# Fitting an antibody to a BppU N-terminal domain-containing protein

An arginine on a strand of the target, a BppU N-terminal domain-containing protein, met both chains of the starting antibody Fv. Its side chain paired with a light-chain aspartate, while a heavy-chain loop lay against it.

Target sequence: MFKVINNKVYLTRGDSAPLPLDVADKDGNPYTPQSDDVVVLTVKKTTADTAYLTQKHLVDGVFSFIPTDTESWDYGDYVYDVQLTMANGYTDTIIQPSLFRIMEEVTF

Starting antibody: VH: QITLKESGPTLVKPTQTLTLTCTVSGFSLTDYSVHWIRQPPGKALEWLGVIRRNGDTYYNAAFMSRLTITKDNSKNQVVLTMNNMDPVDTATYYCAREMPISYSLDYWGQGTLVTVSS VL: DIQMTQSPSSLSASVGDRVTITCKASQDIRFALAWYQQKPGKAPKLLIYDLSTRFTGVPDRFSGSGYGTDFTFTISSLQPEDIATYFCQQSKSYPRTFGQGTKLEIK

The two are predicted to dock like this:
């Protein structure tokens, strides 16, 4: 199972998940990340942790999670954010810390 | 249309066993967990237990010794059995469906009031 | 067990008022909080799950916020049909536990 609702990510542990990203500029207009932009999704146990569990780079508009990314994680709630860095050094957190839930298969 | 409906006796004597049946429609018990919750008159909701889609059960420790939840997937029925009823067990009993993604209870039955009295 | 404590236990407000109800968990439940509405003689209805996500068909005037142990439920502009008791519920662990409820009345 993989679903995203209001930037909250719900993923059954060990499932494949293509997470597409929609970006808006400072005026709210759609922005397509350029080839020299760096867009990174970071997952942590808590916002206070300095260590991350995984980082994903945006490739062709998608963050790709594969089974090995999550198969060893405990079930439960994690936090993630997404940061854009443009070639000119402009850096923005385009998704603020949000729910990333690793779910058990028992709800299947 | 998703529905749950509780049925069973509305009056039970102290020491007797309560059996309530939750009949579901619009979804399969192979796909969703079902919970039992009760509400004594004028009091807070109390969670009793859950039967998961695979048949695993988890109970509130406060009721665990006298509580059994079973189901029949083909009949769309979940059954609550509660032994040794006491007047303090007088409550409205609900069954409710768990959401697949959030563990919250998205659909509830209308509830059935069970009175335990001599 | 995780204890959920609501405040206030009852509340009177006028149509159009902003209404705020709070809920405190005895342990960190992160995002695992839901809010329910229960009208007299009726079953609870899910309004909000995972802190702030409105369930299908729930009007925009209902919102939730918080994280960890301190949570807030808000009705931005009270309507006559919002007379009910409101409950928070944690889904972090078993047993599932509910707040004691907040009874909302119109002045």
């Amino acid at each position: 199972m993989f679903k995203v609702i209001n930037n909250k990510v719900y993923l059954t542990r060990g499932d494949s998940a293509p997470l597409p990203l929609d970006v808006a500029d400072k005026d709210g207009n759609p922005y397509t990340p350029q080839s020299d932009d760096v867009v990174v999704l970071t997952v942590k146990k808590t916002t206070a942790d300095t260590a991350y569990l995984t980082q994903k780079h945006l490739v062709d508009g998608v963050f790709s999670f594969i089974p090995t990314d999550t198969e060893s994680w405990d079930y439960g709630d994690y936090v993630y954010d997404v940061q854009l860095t443009m070639a000119n050094g402009y850096t923005d957190t385009i998704i603020q810390p949000s729910l990333f839930r690793i779910m058990e298969e028992v709800t299947f | 249309q998703i529905t749950l409906k509780e049925s069973g006796p509305t009056l039970v004597k102290p020491t007797q066993t309560l059996t309530l049946t939750c009949t579901v429609s619009g979804f399969s018990l192979t796909d969703y967990s079902v919970h039992w919750i009760r509400q004594p008159p004028g009091k807070a909701l109390e969670w009793l237990g859950v039967i998961r889609r695979n048949g695993d059960t988890y109970y509130n420790a406060a009721f665990m010794s006298r509580l059994t939840i079973t189901k029949d997937n083909s009949k769309n029925q979940v059954v609550l059995t509660m032994n040794n009823m006491d007047p303090v067990d007088t409550a409205t009993y609900y069954c409710a469906r768990e959401m697949p993604i959030s563990y919250s209870l998205d659909y509830w039955g209308q509830g059935t009031l069970v009175t335990v009295s001599s | 067990d995780i204890q959920m404590t609501q405040s206030p236990s009852s509340l009177s407000a006028s149509v159009g008022d902003r209404v705020t109800i709070t809920c405190k968990a005895s342990q960190d439940i992160r995002f695992a909080l839901a809010w329910y509405q229960q009208k007299p003689g009726k079953a609870p209805k899910l309004l909000i799950y995972d802190l702030s996500t409105r369930f299908t068909g729930v009007p925009d005037r209902f919102s939730g916020s918080g994280y960890g142990t301190d949570f807030t439920f808000t009705i931005s502009s009270l309507q006559p049909e919002d007379i009910a008791t409101y409950f928070c519920q944690q889904s972090k662990s078993y047993p599932r536990t509910f707040g004691q409820g907040t009874k909302l009345e119109i002045k």

Every structure and effect described here came from computational prediction, and none was confirmed by experiment. Residues are numbered sequentially along each chain, not by an antibody convention.

That arginine was target R101. Light-chain D50 formed the salt bridge with it, heavy-chain I101 made a backbone hydrogen bond to it, and heavy-chain Y103 rested against it. The target's strands also presented K8, Y10, V79 and L99, and a loop carried E104 and V106. Each candidate was built from, and compared with, the best design up to that point, called the parent sequence.

## Heavy-chain I101A and light-chain F31N

Following I to A at heavy-chain position 101 and F to N at light-chain position 31, predicted binding was far worse. I101, in CDR-H3, had leaned on target Y10, and F31, in CDR-L1, had covered target V79, S98 and L99. The candidate could not be placed reliably. Both replacements removed nonpolar bulk, so either could have been responsible.

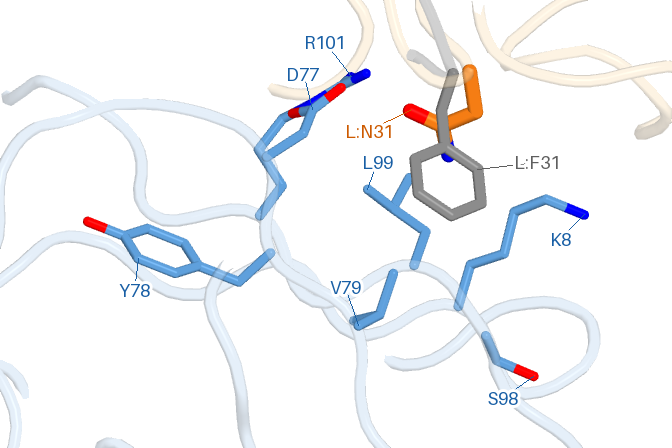
Light-chain F31N is overlaid on the parent pose near target V79, S98 and L99, with the old side chain gray, the new one orange and target residues blue. The close-ups each come from a single predicted structure, whose polar contacts are dashed; the description keeps to bonds found in a majority of the models.

## Heavy-chain D31Y and light-chain R30Q

Modelling D to Y at heavy-chain position 31 with R to Q at light-chain position 30 suggested essentially unchanged binding. The new CDR-H1 tyrosine reached target V106, where aspartate had lacked a steady partner. In CDR-L1, Q30 kept the hydrogen bond to the backbone of target K45 but lost target D77. Gain and loss may have cancelled, and the parent sequence stayed.

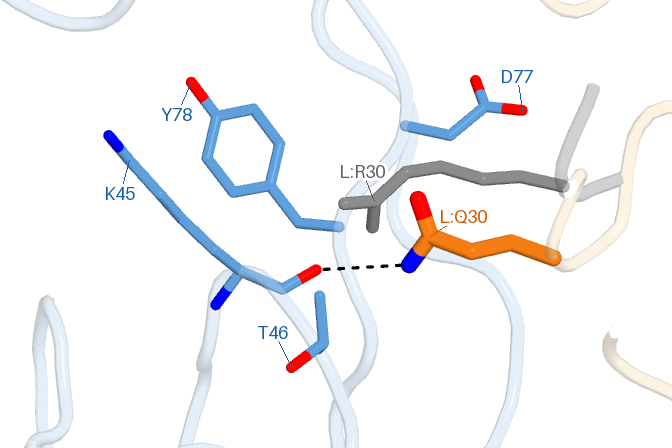
Light-chain R30Q is shown beside target K45, T46, D77 and Y78.

## Light-chain F31N and Y49F

In the light chain, F to N at position 31 with Y to F at position 49 had a strongly unfavorable computed effect. No dependable pose emerged. Framework Y49 had only grazed target I5 and Y10, which made the loss of the well-packed F31 ring a natural suspect, though an unproven one.

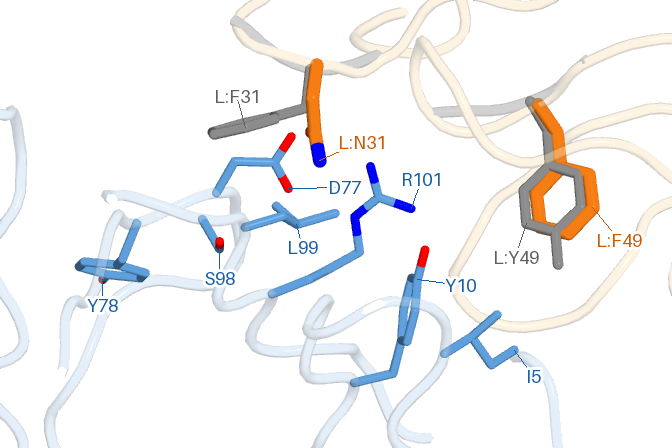
Light-chain F31N and Y49F are overlaid on the parent pose near target I5, Y10, S98 and L99.

## Heavy-chain P100T and Y103F

After P to T at position 100 and Y to F at position 103 of the heavy chain, the target was expected to be bound far less well. Within CDR-H3, P100 had brushed target M103 and Y103 had lain against target R101. Losing proline's rigidity or tyrosine's hydroxyl might have unsettled the loop, but there was no trustworthy complex to inspect.

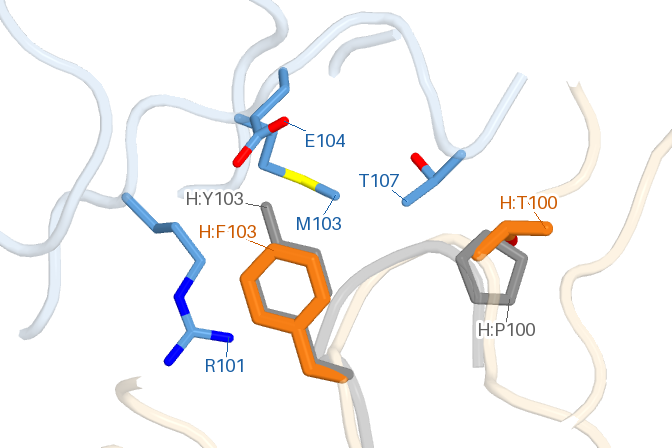
Heavy-chain P100T and Y103F are overlaid on the parent pose near target R101, M103 and E104.

## Heavy-chain I101F and Y103L

Calculations on I to F at position 101 and Y to L at position 103 of the heavy chain suggested poorer binding. The original CDR-H3 residues had engaged target Y10 and R101, whereas the candidate's placement was uncertain. Both new side chains were hydrophobic, so shape probably mattered as well as greasiness.

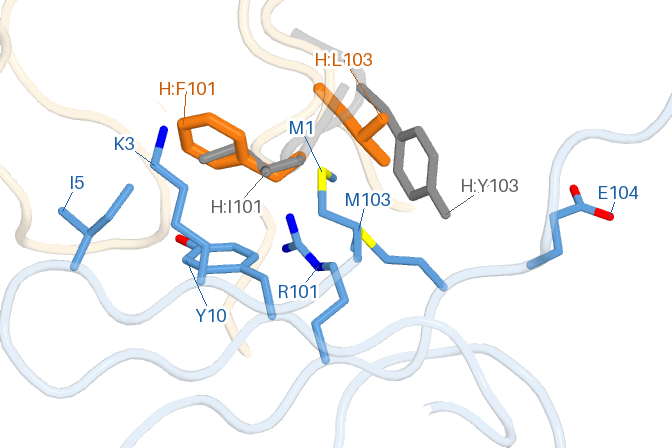
Heavy-chain I101F and Y103L are shown with target Y10, R101 and M103.

## Light-chain R30K and S52W

For R to K at position 30 and S to W at position 52 of the light chain, the predicted effect was strongly unfavorable. R30 had hydrogen-bonded to the backbone of target K45 and D77, and S52, in CDR-L2, to target K8. No convincing arrangement remained. Tryptophan may have crowded K8, or lysine, despite keeping the charge, may have fitted poorly.

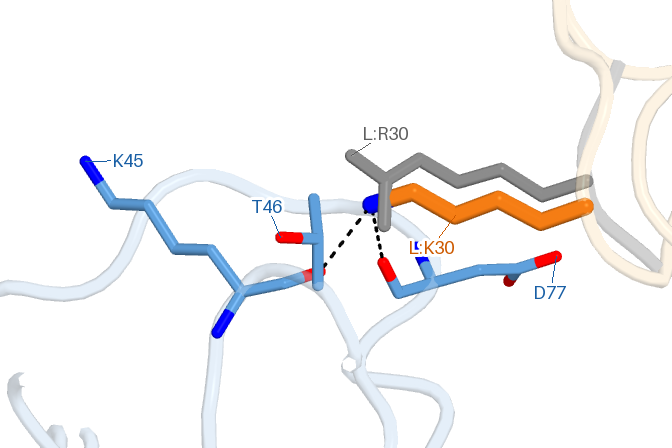
Light-chain R30K is shown beside target K45, T46 and D77.

## Heavy-chain Y103V and light-chain D50F

Following Y to V at heavy-chain position 103 and D to F at light-chain position 50, modelled binding was far worse. The pose was unresolved, but both replacements altered partners of target R101. Valine offered less packing surface than tyrosine, and phenylalanine in CDR-L2 could supply neither the salt bridge nor D50's hydrogen bond to target Y10.

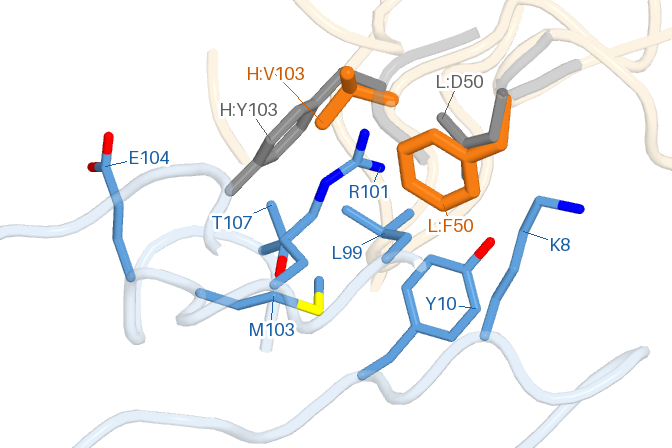
Light-chain D50F and heavy-chain Y103V are overlaid on the parent pose near target K8, Y10 and R101.

## Light-chain Y49F and T53R

Modelling Y to F at position 49 and T to R at position 53 of the light chain pointed to much poorer binding. T53, in CDR-L2, had hydrogen-bonded to target K8, so an arginine there might have been repelled. Without a reliable structure, that could not be distinguished from the effect of losing the framework hydroxyl.

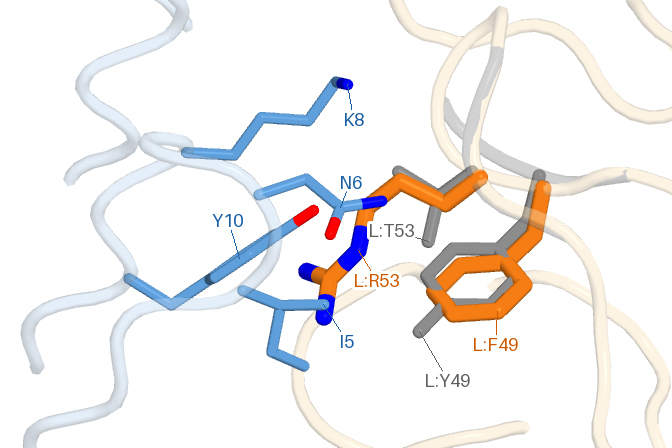
Light-chain Y49F and T53R are overlaid on the parent pose near target I5, N6, K8 and Y10.

## Heavy-chain R52H and light-chain D50M

The computed effect of R to H at heavy-chain position 52 with D to M at light-chain position 50 was strongly unfavorable. R52, in CDR-H2, had formed a salt bridge with target E104, as D50 had with target R101. Methionine is neutral and histidine mostly so, and the loss of these charge pairs plausibly explained why no settled pose appeared.

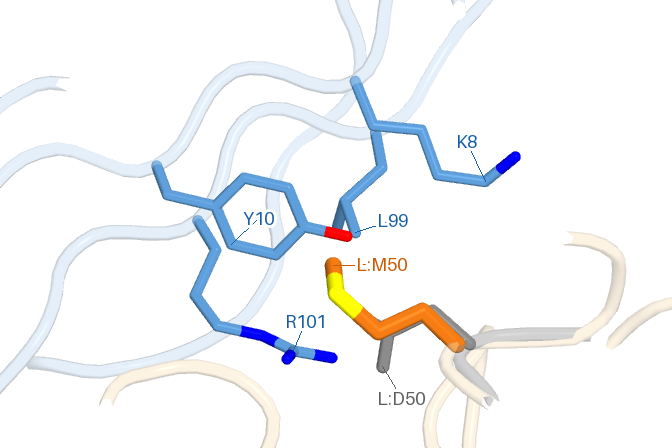
Light-chain D50M is overlaid on the parent pose near target K8, Y10, L99 and R101.

## Light-chain R30M and S52D

After R to M at position 30 and S to D at position 52 of the light chain, the target was predicted to be bound better. M30 gave up arginine's backbone hydrogen bonds but lay along target D77 and Y78. D52 turned the hydrogen bond with target K8 into a salt bridge, a natural match for lysine. Light-chain framework Y67 also came to rest on target T47. Any of these could have helped, and the candidate became the parent sequence.

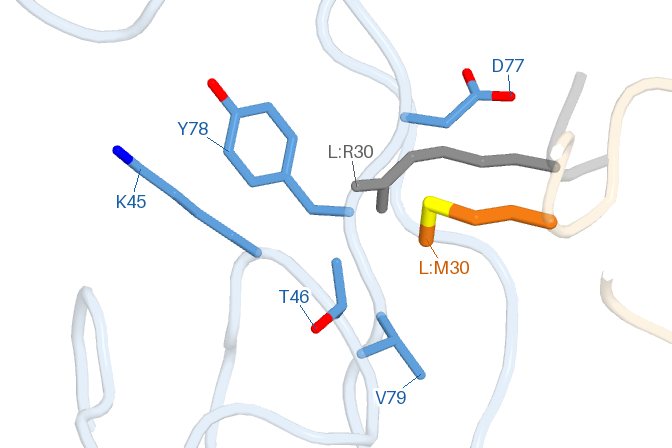
Light-chain R30M is shown with target K45, D77 and Y78.

## Heavy-chain R53H and P100E

Evaluating R to H at position 53 and P to E at position 100 of the heavy chain suggested better predicted binding. In the parent sequence, R53 of CDR-H2 had touched target V106 and F108, and histidine kept only V106. E100 packed against target M1, whereas proline had merely skimmed target M103. The new packing, or less positive charge beside a hydrophobic patch, may have accounted for the gain. Both replacements were carried forward.

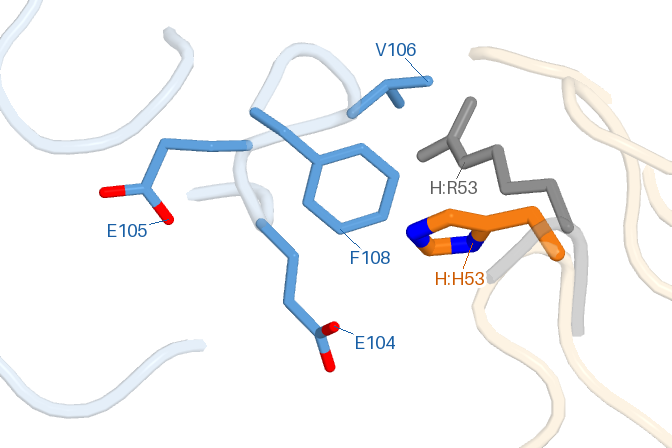
Heavy-chain R53H is shown beside target E104, V106 and F108.

## Light-chain T53N and S93D

In the light chain, T to N at position 53 with S to D at position 93 was about neutral for predicted binding. N53 packed against target K8 and extended threonine's hydrogen bonding from K8 to target N6 and Y10. Position 93, in CDR-L3, had no lasting contact either way. The added hydrogen bonds may only have repaid those lost with water. Neither replacement was kept.

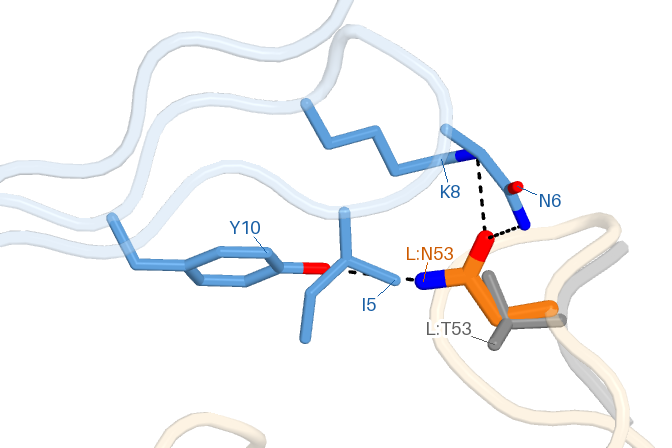
Light-chain T53N is shown among target I5, N6, K8 and Y10.

## Heavy-chain H53D and light-chain F31N

Following H to D at heavy-chain position 53 and F to N at light-chain position 31, binding was expected to be worse. D53 scarcely reached target V106, on which histidine had rested, and N31 retained target L99 but lost V79 and S98. Small polar side chains apparently covered these largely nonpolar surfaces less well, though their separate costs were unknown.

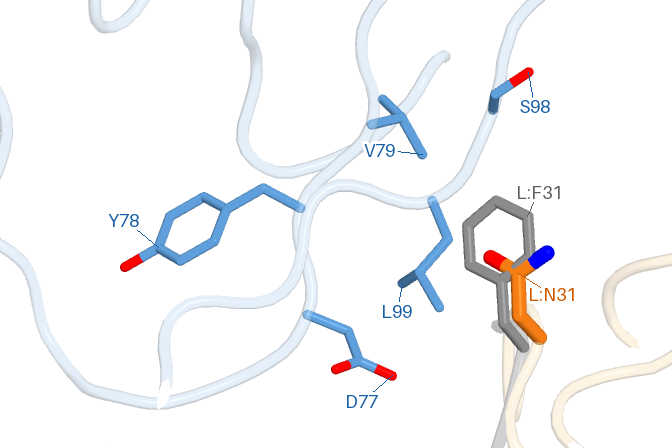
Light-chain F31N is shown against target V79, S98 and L99.

## Heavy-chain D31Y and I101P

Modelling D to Y at position 31 and I to P at position 101 of the heavy chain suggested little change in binding. Y31 exchanged a glancing contact with target V106 for packing on F108. P101 preserved contact with target Y10 and M103 and the backbone hydrogen bond to R101, while trading M1 for I5. Light-chain D52 gained a hydrogen bond to target N6. Proline seemed to do much of isoleucine's job, but the parent sequence stayed.

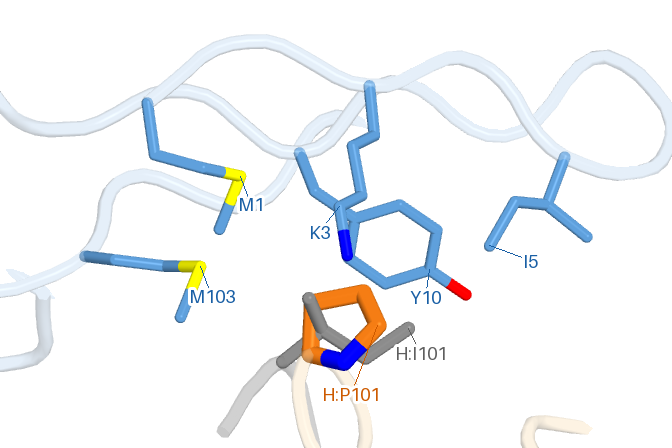
Heavy-chain I101P is shown with target M1, I5, Y10 and M103.

## Light-chain D50L and D52R

For D to L at position 50 and D to R at position 52 of the light chain, the computed effect was strongly unfavorable. These aspartates had paired with target R101 and K8, respectively, and the candidate found no credible pose. Removing the acids and adding a positive charge probably made CDR-L2 a poor match for this basic patch.

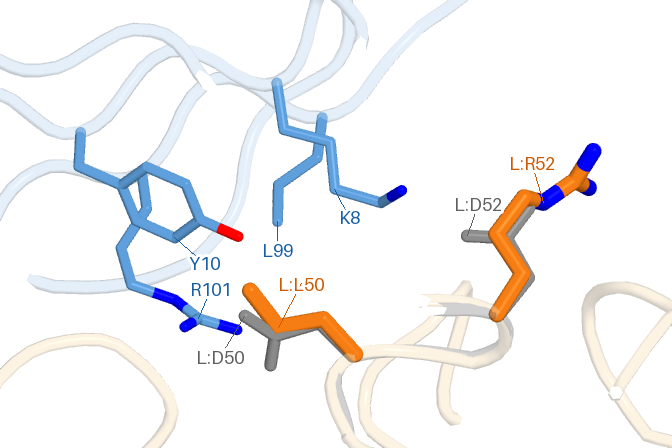
Light-chain D50L and D52R are overlaid on the parent pose near target K8, Y10, L99 and R101.

## Heavy-chain H53K and light-chain F31L

After H to K at heavy-chain position 53 and F to L at light-chain position 31, predicted binding was far worse. K53 kept target V106 and added packing on target E104 and a hydrogen bond to its backbone. L31 held target L99 but lost V79 and S98, and neighbouring light-chain M30 lost target Y78. Leucine may have been a poor substitute for a broad, flat ring, although the lysine could also have carried a cost.

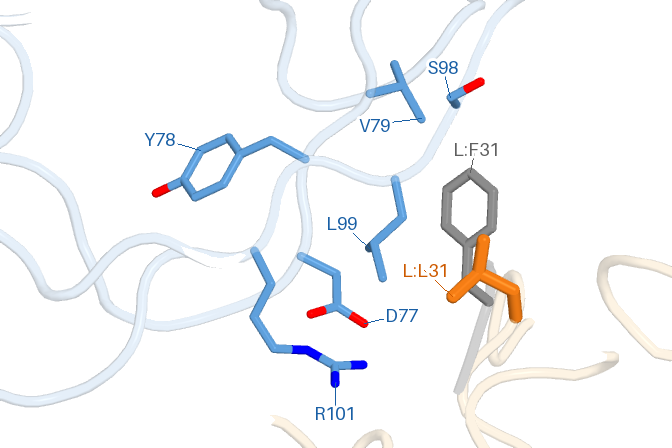
Light-chain F31L is shown with target Y78, V79, S98 and L99.

## Heavy-chain Y58H and light-chain T53L

Calculations on Y to H at heavy-chain position 58 and T to L at light-chain position 53 suggested better binding. L53 exchanged threonine's hydrogen bond for packing against target I5, N6 and K8, where isoleucine and lysine's hydrocarbon stem offered nonpolar surface. Position 58, in CDR-H2, had no steady target partner before or after. Leucine was thus the likelier contributor, but an indirect effect of histidine remained possible. Both entered the parent sequence.

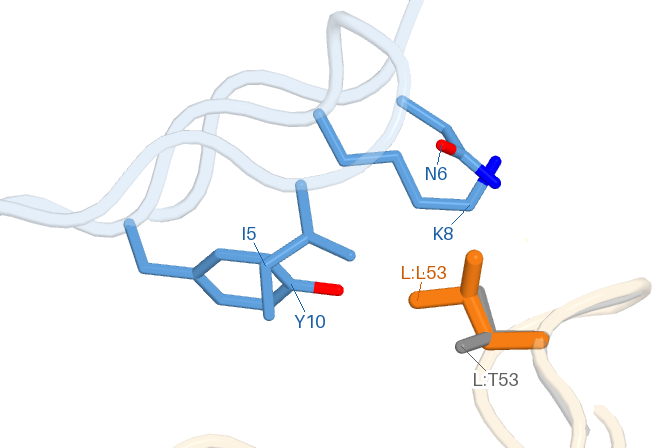
Light-chain T53L is shown among target I5, N6, K8 and Y10.

## Heavy-chain D31L and light-chain D50G

The predicted effect of D to L at heavy-chain position 31 with D to G at light-chain position 50 was strongly unfavorable. D31 had made no consistent contact, whereas D50 had engaged target K8, Y10, L99 and R101. The candidate could not be positioned with confidence, most plausibly because glycine had no side chain to offer those partners. The parent sequence was retained.

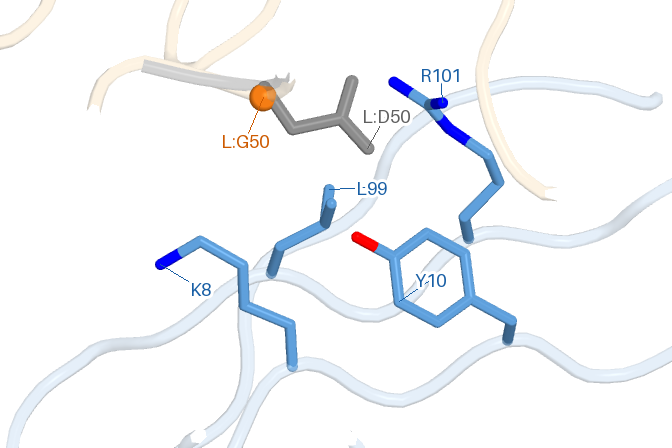
Light-chain D50G is overlaid on the parent pose near target K8, Y10, L99 and R101.

## The resulting design

The best design carried R to H at position 53, Y to H at position 58 and P to E at position 100 in the heavy chain. Its light chain carried R to M at position 30, S to D at position 52 and T to L at position 53. It was predicted to bind far better than the start, with moderate confidence in the modelled interface.

Final antibody: VH: QITLKESGPTLVKPTQTLTLTCTVSGFSLTDYSVHWIRQPPGKALEWLGVIRHNGDTHYNAAFMSRLTITKDNSKNQVVLTMNNMDPVDTATYYCAREMEISYSLDYWGQGTLVTVSS VL: DIQMTQSPSSLSASVGDRVTITCKASQDIMFALAWYQQKPGKAPKLLIYDLDLRFTGVPDRFSGSGYGTDFTFTISSLQPEDIATYFCQQSKSYPRTFGQGTKLEIK

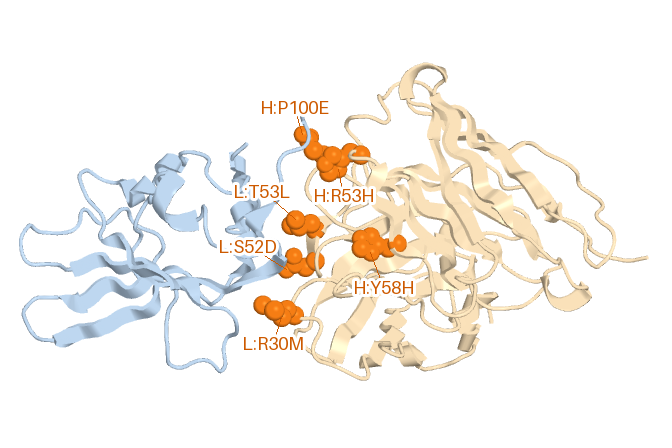
The whole final complex is shown with the target pale blue, the binder pale orange and the side chains that differ from the start as orange spheres.

## What this target wants from a binder

The predictions favored acids facing the target's basic strand residues: light-chain D50 against R101 and Y10, and light-chain D52 against K8. They also favored nonpolar packing nearby, with aromatic light-chain F31 over target V79, S98 and L99, light-chain M30 along target D77 and Y78, and light-chain L53 against target I5, N6 and K8.

On the heavy chain, the favored design kept a compact hydrophobic residue at position 101 against target Y10 and M103, and Y103 against target R101. In CDR-H2, R52 paired with target E104, H53 rested on target V106 and N54 met target F108.

Because replacements always came in pairs, preferences at single positions remained inferences. Still, every candidate that gave up light-chain D50, F31 or Y49, or heavy-chain Y103, had poorer predicted binding. The predictions also argued against arginine or a bulky tryptophan beside target K8, and they did not reliably reward extra hydrogen bonds.